Interviewer: The target is a response regulator transcription factor from Oxalobacteraceae, with this sequence: MSHEQGRPLNHPLSPPLQVFLIEDSSLVRELVIESFADIPGITLIGHADSEDEAFDQLERQRCDILILDIQLRQGNGINLLRRLGSQPQQNKQIRIIFSNNVSKGYHRLAGQLGVQYFFDKTSEFTDMRELLEQLGNGTVPSRSPKAD

The starting minibinder is: SISVRAKQFFALLREARAGGDRKRVAADIRVLRDGFARRLAEAQAKPVKSEDDERTIFRGKFYVIQADKNRPKLSQ

This is the structural model for those sequences.
């Protein structure tokens, strides 16, 4: 009988993974902040509500996990990813789209810009939270695929 | 408080993923869901809504959706 199971990636007493959130809705932002406060192994280090503010902050601080909406009141998340995309790789910045109604075209474009995870804001928040719990405790994440 | 109920909701989901008693977890999620729905309805009924009322409405709708999405999975 095969024993296929996830390997422990529990390395440890590392500092928490640093999360940056790009979200222009204060209601959504407060919800995300409240939800993440009890996730061991992660910490939210900042947020921005526009493309330009996010870019300016991300030039001055590094994050392990970037969570962004595609549509912003000023700018958009895809253009932000293009501006950030030539940054030196620090072994793996995890990029997560947290957005509503992402078209297949945007899904593909975000994938080309290094996004591996997509979550619908309305229906998939608990899936995103589960991913963050797995990342925070060093567990290999299960894929969160969406059949398009 | 809302923060306490949100933490309870996520703790219940973690318990179920860790192999806990799915029937009890589903029942406890239903209690939380009904509480969110009740607070949502109370805020919606106000003729003039404060910022706290708008926050309550948003959060109530959100957690009702999350509970309803996740509760059927636990009944299986």

Designer: Every structure and binding outcome here is predicted from a model of the two proteins together, not measured.

Interviewer: The first design combines F10H, R14F and N70L. Binder Phe10 rests against target Phe125 and Arg129, binder Arg14 forms a salt bridge with target Glu133, and binder Asn70 hydrogen-bonds to target Thr126. What happens?

Designer: Predicted affinity decreases sharply, so the starting binder remains the parent sequence. In the binder, His10 keeps the same neighbours, but Phe14 only grazes its partner and Leu70 has no stable contact. Replacing two polar interactions with side chains that cannot make them probably contributes.

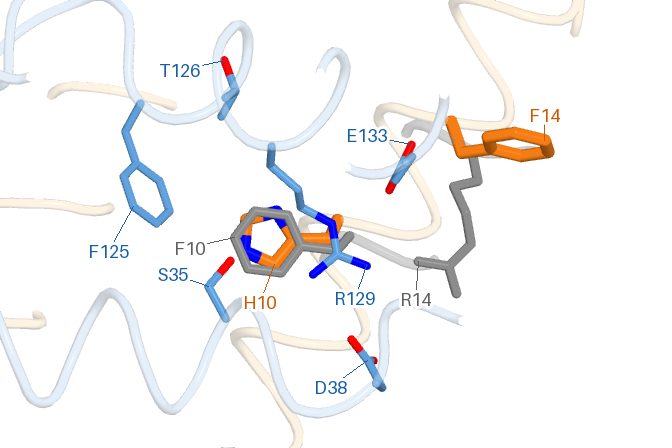
F10H and R14F near target Phe125, Arg129 and Glu133, with old side chains gray, new ones orange and target residues blue. Throughout, dashed lines are the polar contacts of just the one model drawn; the text counts only contacts that most of the models share.

Interviewer: What about F9K, R14K and R59Q? The original phenylalanine touches target Thr126, and the arginines pair with target Glu133 and Glu34, respectively.

Designer: The modelled interaction gets much weaker. The binder cannot be placed reliably, so there are no new contacts to interpret. Lost aromatic packing or a lost charge pair could each matter.

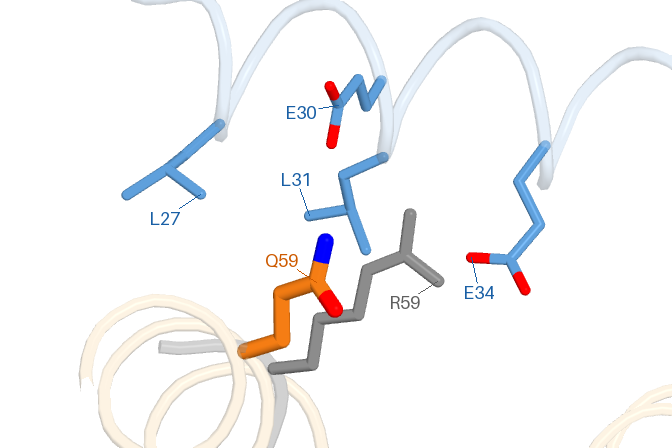
R59Q, overlaid on the parent pose, beside target Glu30, Leu31 and Glu34.

Interviewer: Binder Gln66 hydrogen-bonds to the backbone of target Thr122 and leans on target Thr126. What does Q66D do alone?

Designer: It causes a large decrease in predicted affinity. The aspartate bonds to target Thr126 instead, while binder Asn70 loses its bond there and binder Phe10 leaves target Phe125. New packing elsewhere does not compensate. Aspartate is shorter and lacks glutamine's hydrogen-bond donor, which may explain the rearrangement.

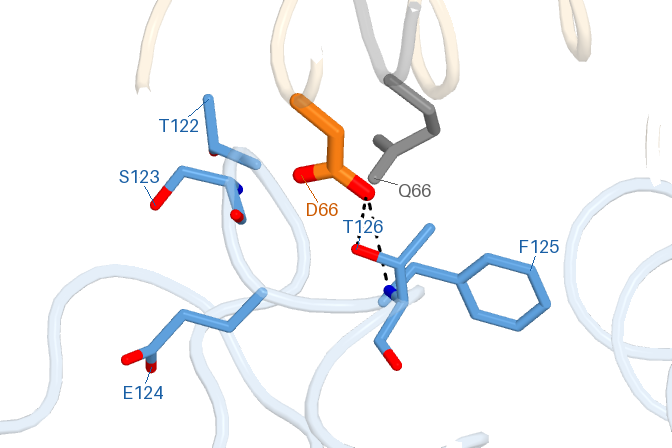
Q66D beside target Thr122, Phe125 and Thr126.

Interviewer: And Q66E with K69L? Besides that glutamine, this changes binder Lys69, which touches target Ser123 and pairs with target Asp127.

Designer: Predicted affinity decreases. The glutamate also bonds to target Thr126 in place of Thr122, and the leucine keeps the serine contact without the salt bridge. Either lost interaction could be responsible.

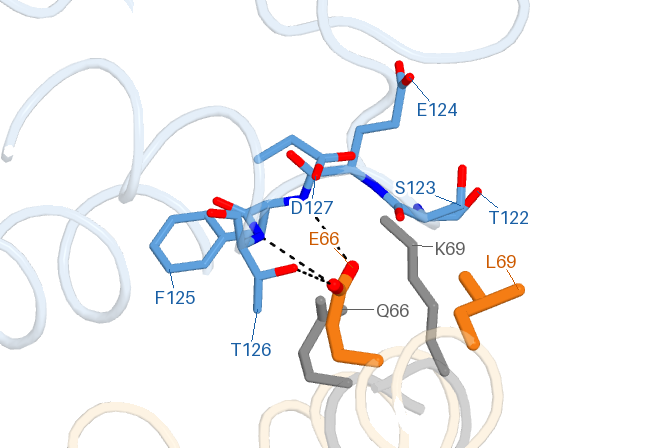
Q66E and K69L near target Thr122, Ser123, Thr126 and Asp127.

Interviewer: How do R30Q and K73R fare? Binder Arg30, on the second helix, has no lasting target contact, and binder Lys73, on the third, just brushes target Asp127.

Designer: The modelled interaction gets stronger, and this becomes the parent sequence. Binder Gln30 stays off the interface, while Arg73 forms a salt bridge with target Asp127. Arginine's longer reach and broad charged tip plausibly help, though the two mutations are not separated.

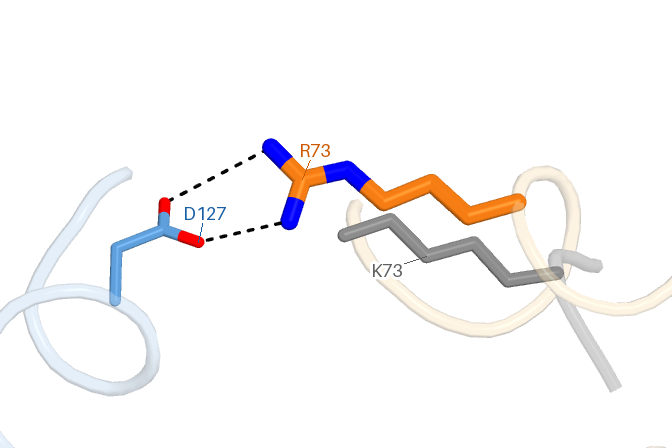
K73R beside target Asp127.

Interviewer: Take F10Y with F58I. Binder Phe10 now touches target Ser35, Phe125 and Arg129, while binder Phe58 covers target Leu27, Val28 and Leu31.

Designer: Predicted affinity decreases greatly. The tyrosine keeps the same partners, but the isoleucine reaches only target Leu27. An awkwardly placed hydroxyl or reduced hydrophobic coverage might be the cause; this pair cannot distinguish them.

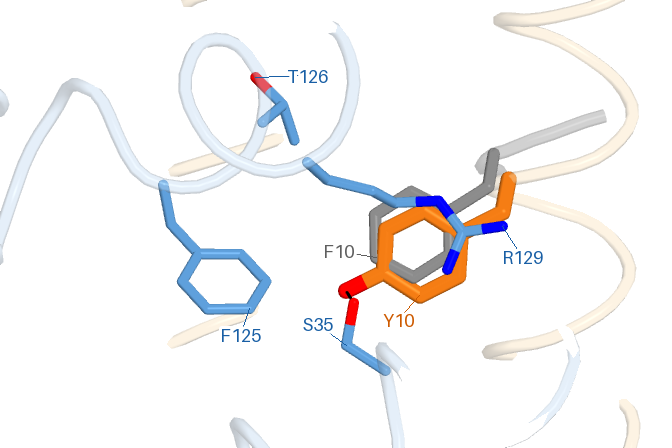
F10Y among target Ser35, Phe125 and Arg129.

Interviewer: What follows from R17K, Y63Q and R73K? Binder Arg17 bridges target Glu130 and Glu133, binder Tyr63 skims target Leu31, and binder Arg73 pairs with target Asp127.

Designer: A much weaker modelled interaction. Binder Lys17 pairs only with target Glu130, and the other two new residues make no dependable contact. Binder Phe9 and Gln66 also stop packing against target Thr126. Keeping the positive charge seems insufficient to reproduce arginine's interactions here.

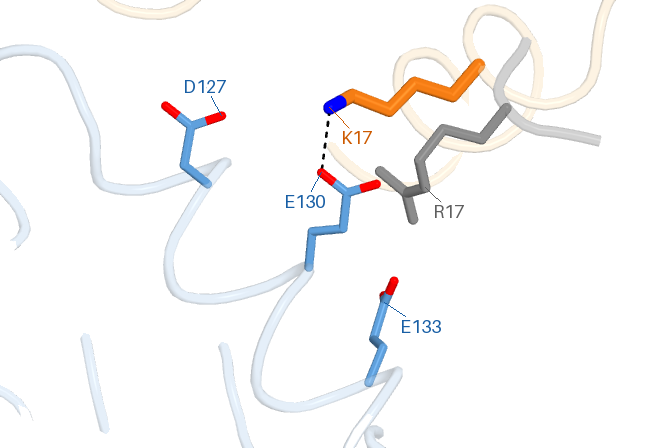
R17K near target Asp127, Glu130 and Glu133.

Interviewer: Suppose R73K comes with L13M, changing the partner of target Asp127 and a first-helix leucine that sits against target Thr126.

Designer: Predicted affinity decreases. Neither replacement holds a contact, and binder Gln66 again loses its packing on target Thr126. Flexible methionine may settle less well than branched leucine, but the missing salt bridge could also account for the result.

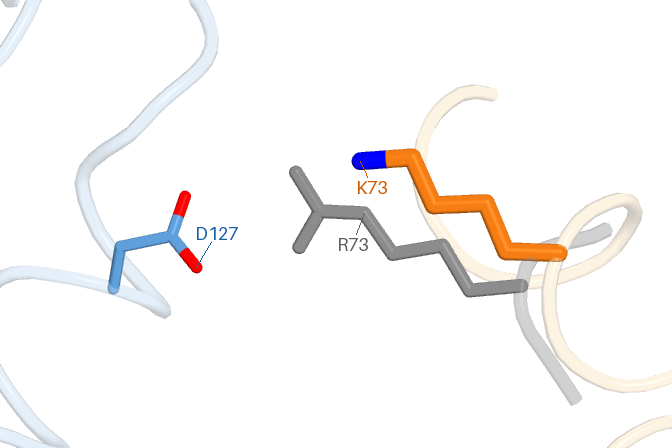
R73K beside target Asp127.

Interviewer: What about K69I alone? In the current parent sequence, binder Lys69 only rests against target Ser123.

Designer: Predicted affinity increases, and the mutation is carried forward. The isoleucine contacts target Thr122 and Ser123, and binder Arg73 gains a hydrogen bond to that serine's backbone, although binder Ile65 and Gln66 lose some packing. With arginine already serving target Asp127, a compact hydrophobic side chain may be more useful here than another charge.

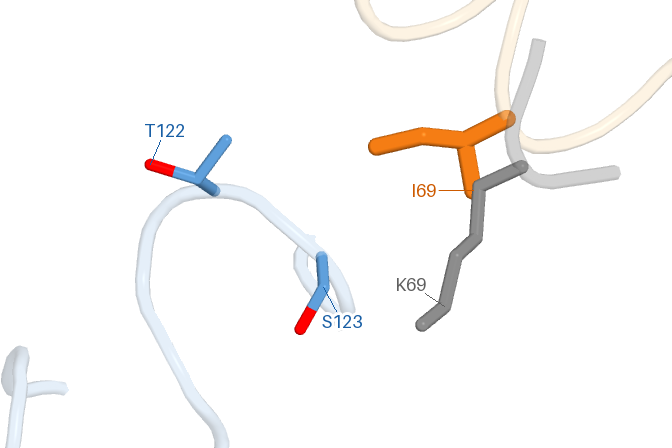
K69I beside target Thr122 and Ser123.

Interviewer: And F58I by itself, replacing the ring over target Leu27, Val28 and Leu31?

Designer: Predicted affinity is essentially unchanged, and the parent sequence keeps Phe58. The isoleucine touches only target Leu27, and binder Tyr63 and Ile69 shed some packing, apparently at little cost. That points toward F10Y as the problem in the earlier pair, though the parent sequence differs.

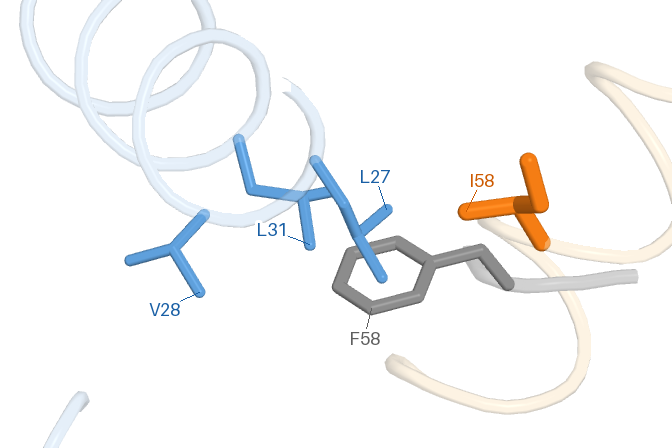
F58I beside target Leu27, Val28 and Leu31.

Interviewer: Binder Arg73 now engages both target Asp127 and the backbone of target Ser123. What does R73H do?

Designer: The modelled interaction gets far weaker. Histidine maintains neither contact, probably because it is shorter and mostly uncharged. This single mutation isolates the arginine's importance to the prediction.

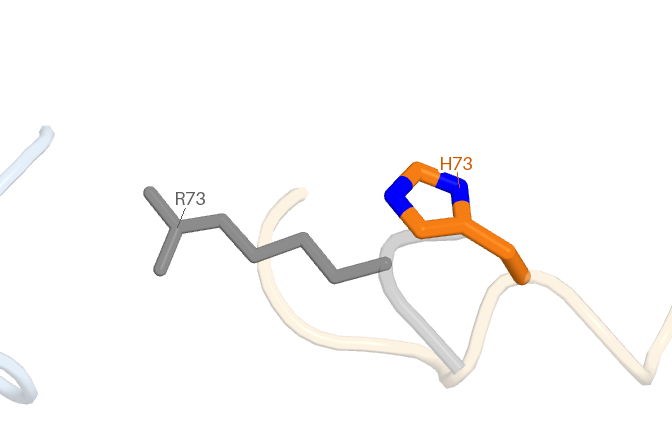
R73H, with the parent binder overlaid on the new pose.

Interviewer: Consider Y63K and Q66Y. The original tyrosine lies against target Leu31, and the glutamine bonds to the backbone of target Thr122.

Designer: Predicted affinity decreases steeply, and no trustworthy arrangement of the complex emerges. A charge beside the target leucine or a bulky ring against its loop might interfere, but contacts cannot confirm either.

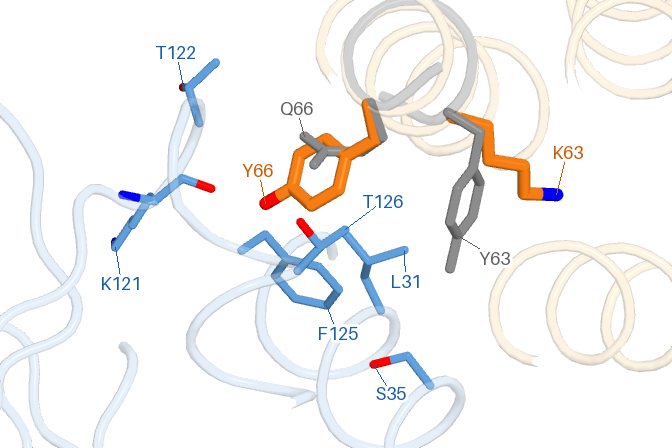
Q66Y and Y63K, overlaid on the parent pose, near target Leu31, Thr122 and Phe125.

Interviewer: What if Q66Y accompanies R17H instead? That changes the same backbone-bonding glutamine and the arginine spanning target Glu130 and Glu133.

Designer: Again the modelled interaction is much weaker, with the binder's position uncertain. The shared Q66Y is a suspect, although histidine is also unlikely to span two glutamates.

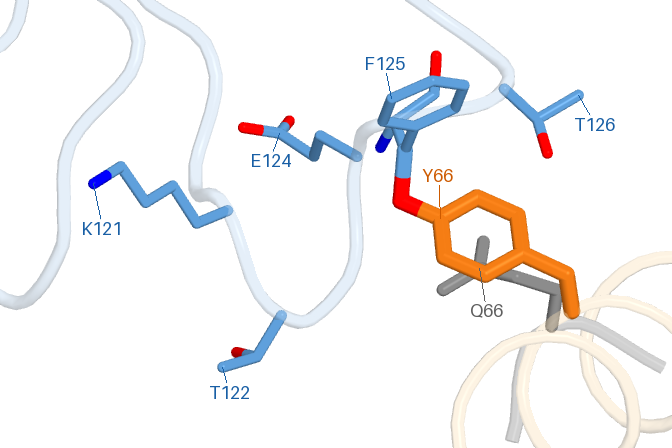
Q66Y near target Thr122, Phe125 and Thr126.

Interviewer: How about F58W and R73M? The phenylalanine covers target Leu27, Val28 and Leu31, and the arginine holds target Ser123 and Asp127.

Designer: There is a large decrease in predicted affinity. Tryptophan covers the same patch, but methionine finds no stable partner, and packing on target Thr122 and Thr126 thins. Given R73H, losing the arginine is the likelier cause.

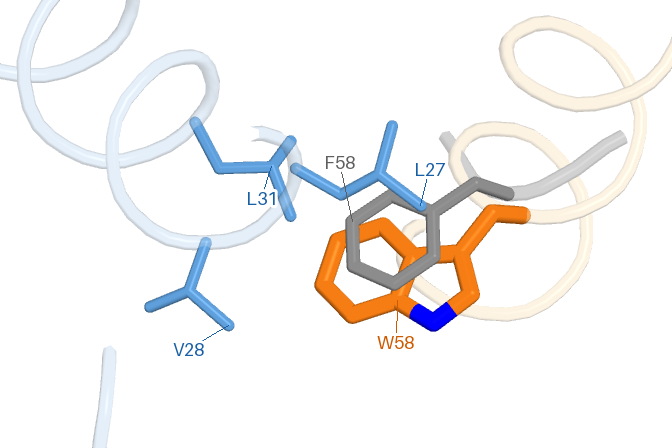
F58W beside target Leu27, Val28 and Leu31.

Interviewer: Another design combines F10M, F62M and Y63F. Binder Phe10 meets target Ser35, Phe125 and Arg129. Binder Phe62 and Tyr63 both touch target Leu31, with the former also reaching target Phe125.

Designer: The modelled interaction weakens greatly. Binder Met62 and Phe63 keep their partners, but Met10 touches only target Thr126 and Arg129. Binder Ile69 and Asn70 lose packing, and Arg73 its backbone bond. The flat phenylalanine rings may seat the helices better than flexible methionines, though no mutation is isolated.

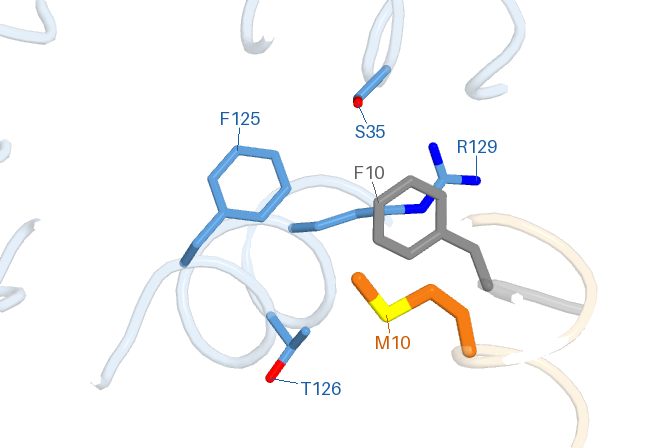
F10M among target Ser35, Phe125, Thr126 and Arg129.

Interviewer: What happens with Q66D and N70E? The original amides hydrogen-bond to target Thr122 and Thr126, respectively.

Designer: Predicted affinity decreases. The aspartate touches target Thr126 but makes no bond to Thr122. The glutamate keeps asparagine's bond while bringing negative charge near target Asp127, and binder Arg73 loses its backbone bond. Repulsion and lost hydrogen bonds probably both contribute.

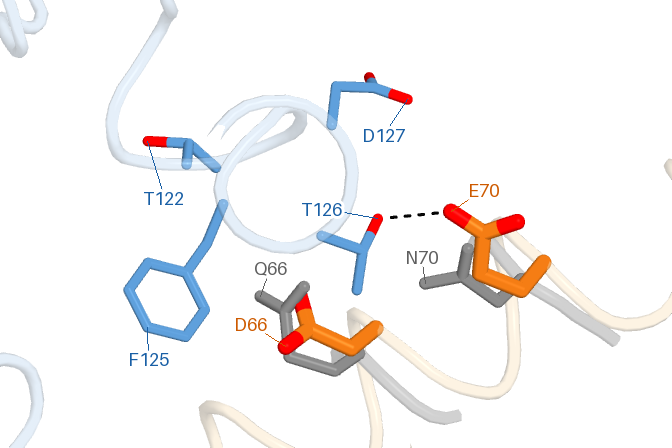
N70E and Q66D near target Thr122, Thr126 and Asp127.

Interviewer: And F58L with I69T? These replace the ring on target Leu27, Val28 and Leu31 and the isoleucine on target Thr122 and Ser123.

Designer: The modelled interaction gets weaker. Leucine reaches only target Leu27, and threonine hardly meets target Ser123, whose backbone bond to binder Arg73 disappears. Since F58I is tolerated with similarly reduced coverage, the smaller, more polar threonine seems the likelier cause.

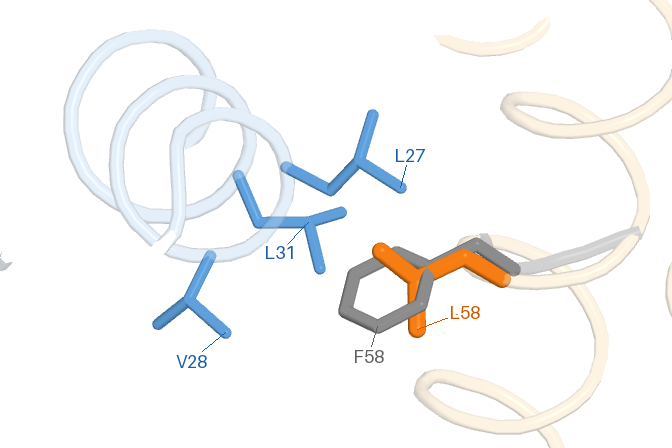
F58L beside target Leu27, Val28 and Leu31.

Interviewer: What about F10Y, F62H and R73K? Both phenylalanines contact target Phe125, among other residues, and the arginine engages target Ser123 and Asp127.

Designer: Predicted affinity decreases markedly. The complex is too uncertain for its contacts to explain why. More polar rings may suit the hydrophobic surface poorly, and lysine fails to make that salt bridge in earlier designs.

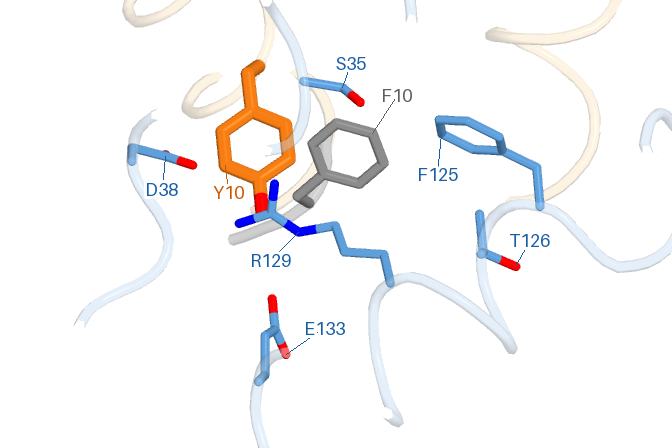
F10Y, overlaid on the parent pose, near target Ser35, Phe125 and Arg129.

Interviewer: Take R59K, I65E and P72K, all on the third helix. Binder Arg59 pairs with target Glu30 and Glu34, binder Ile65 grazes target Thr122, and binder Pro72 has no regular partner.

Designer: Predicted affinity increases, and all three mutations are kept. Binder Lys59 gives up target Glu30 but retains Glu34 and lies against Leu31. Binder Glu65 settles against target Thr122, while binder Lys72 stays off the interface. Added packing may help, as may removing a proline from a helix, but the credit cannot be divided.

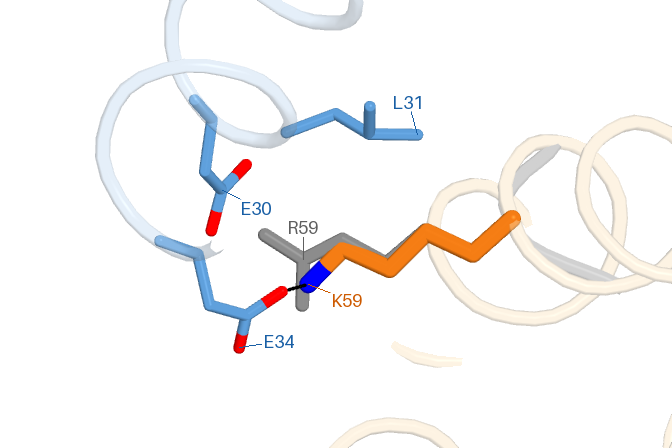
R59K beside target Glu30, Leu31 and Glu34.

Interviewer: Which design comes out best overall?

Designer: The one carrying R30Q, R59K, I65E, K69I, P72K and K73R. Its interface is confidently predicted, and its modelled interaction is far stronger than at the start. Its sequence is: SISVRAKQFFALLREARAGGDRKRVAADIQVLRDGFARRLAEAQAKPVKSEDDERTIFKGKFYVEQADINRKRLSQ

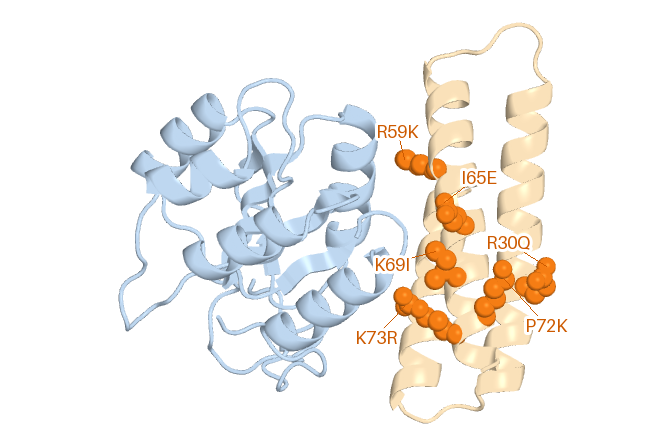
The whole final complex, with the target pale blue, the binder pale orange and side chains that differ from the start as orange spheres.

Interviewer: So what does this target want from a binder?

Designer: The predictions favor a hydrophobic centre, with binder Phe10 and Phe62 around target Phe125, and binder Phe9 and Leu13 against target Thr126. Binder Phe58 and Tyr63 extend this onto target Leu31, though position 58 tolerates isoleucine.

Along the target's loop and the helix after it, they favor neutral amides and compact packing: binder Gln66 bonding to the backbone of target Thr122, binder Ile69 resting on that residue, and binder Asn70 bonding to target Thr126.

Around these, they favor positive side chains facing the target's acids. Binder Arg73, paired with target Asp127, has the clearest support. Binder Arg14 and Arg17 serve the target's Glu130 and Glu133 patch, while binder Arg55 and Lys59 meet target Glu30 and Glu34.

The predictions argue most directly against histidine at binder position 73 and aspartate at 66. With less certainty, because those mutations come in combinations, they also discourage other replacements at either site, substitutes for binder Phe10, Phe62 or Arg17, and negative charge beside target Asp127.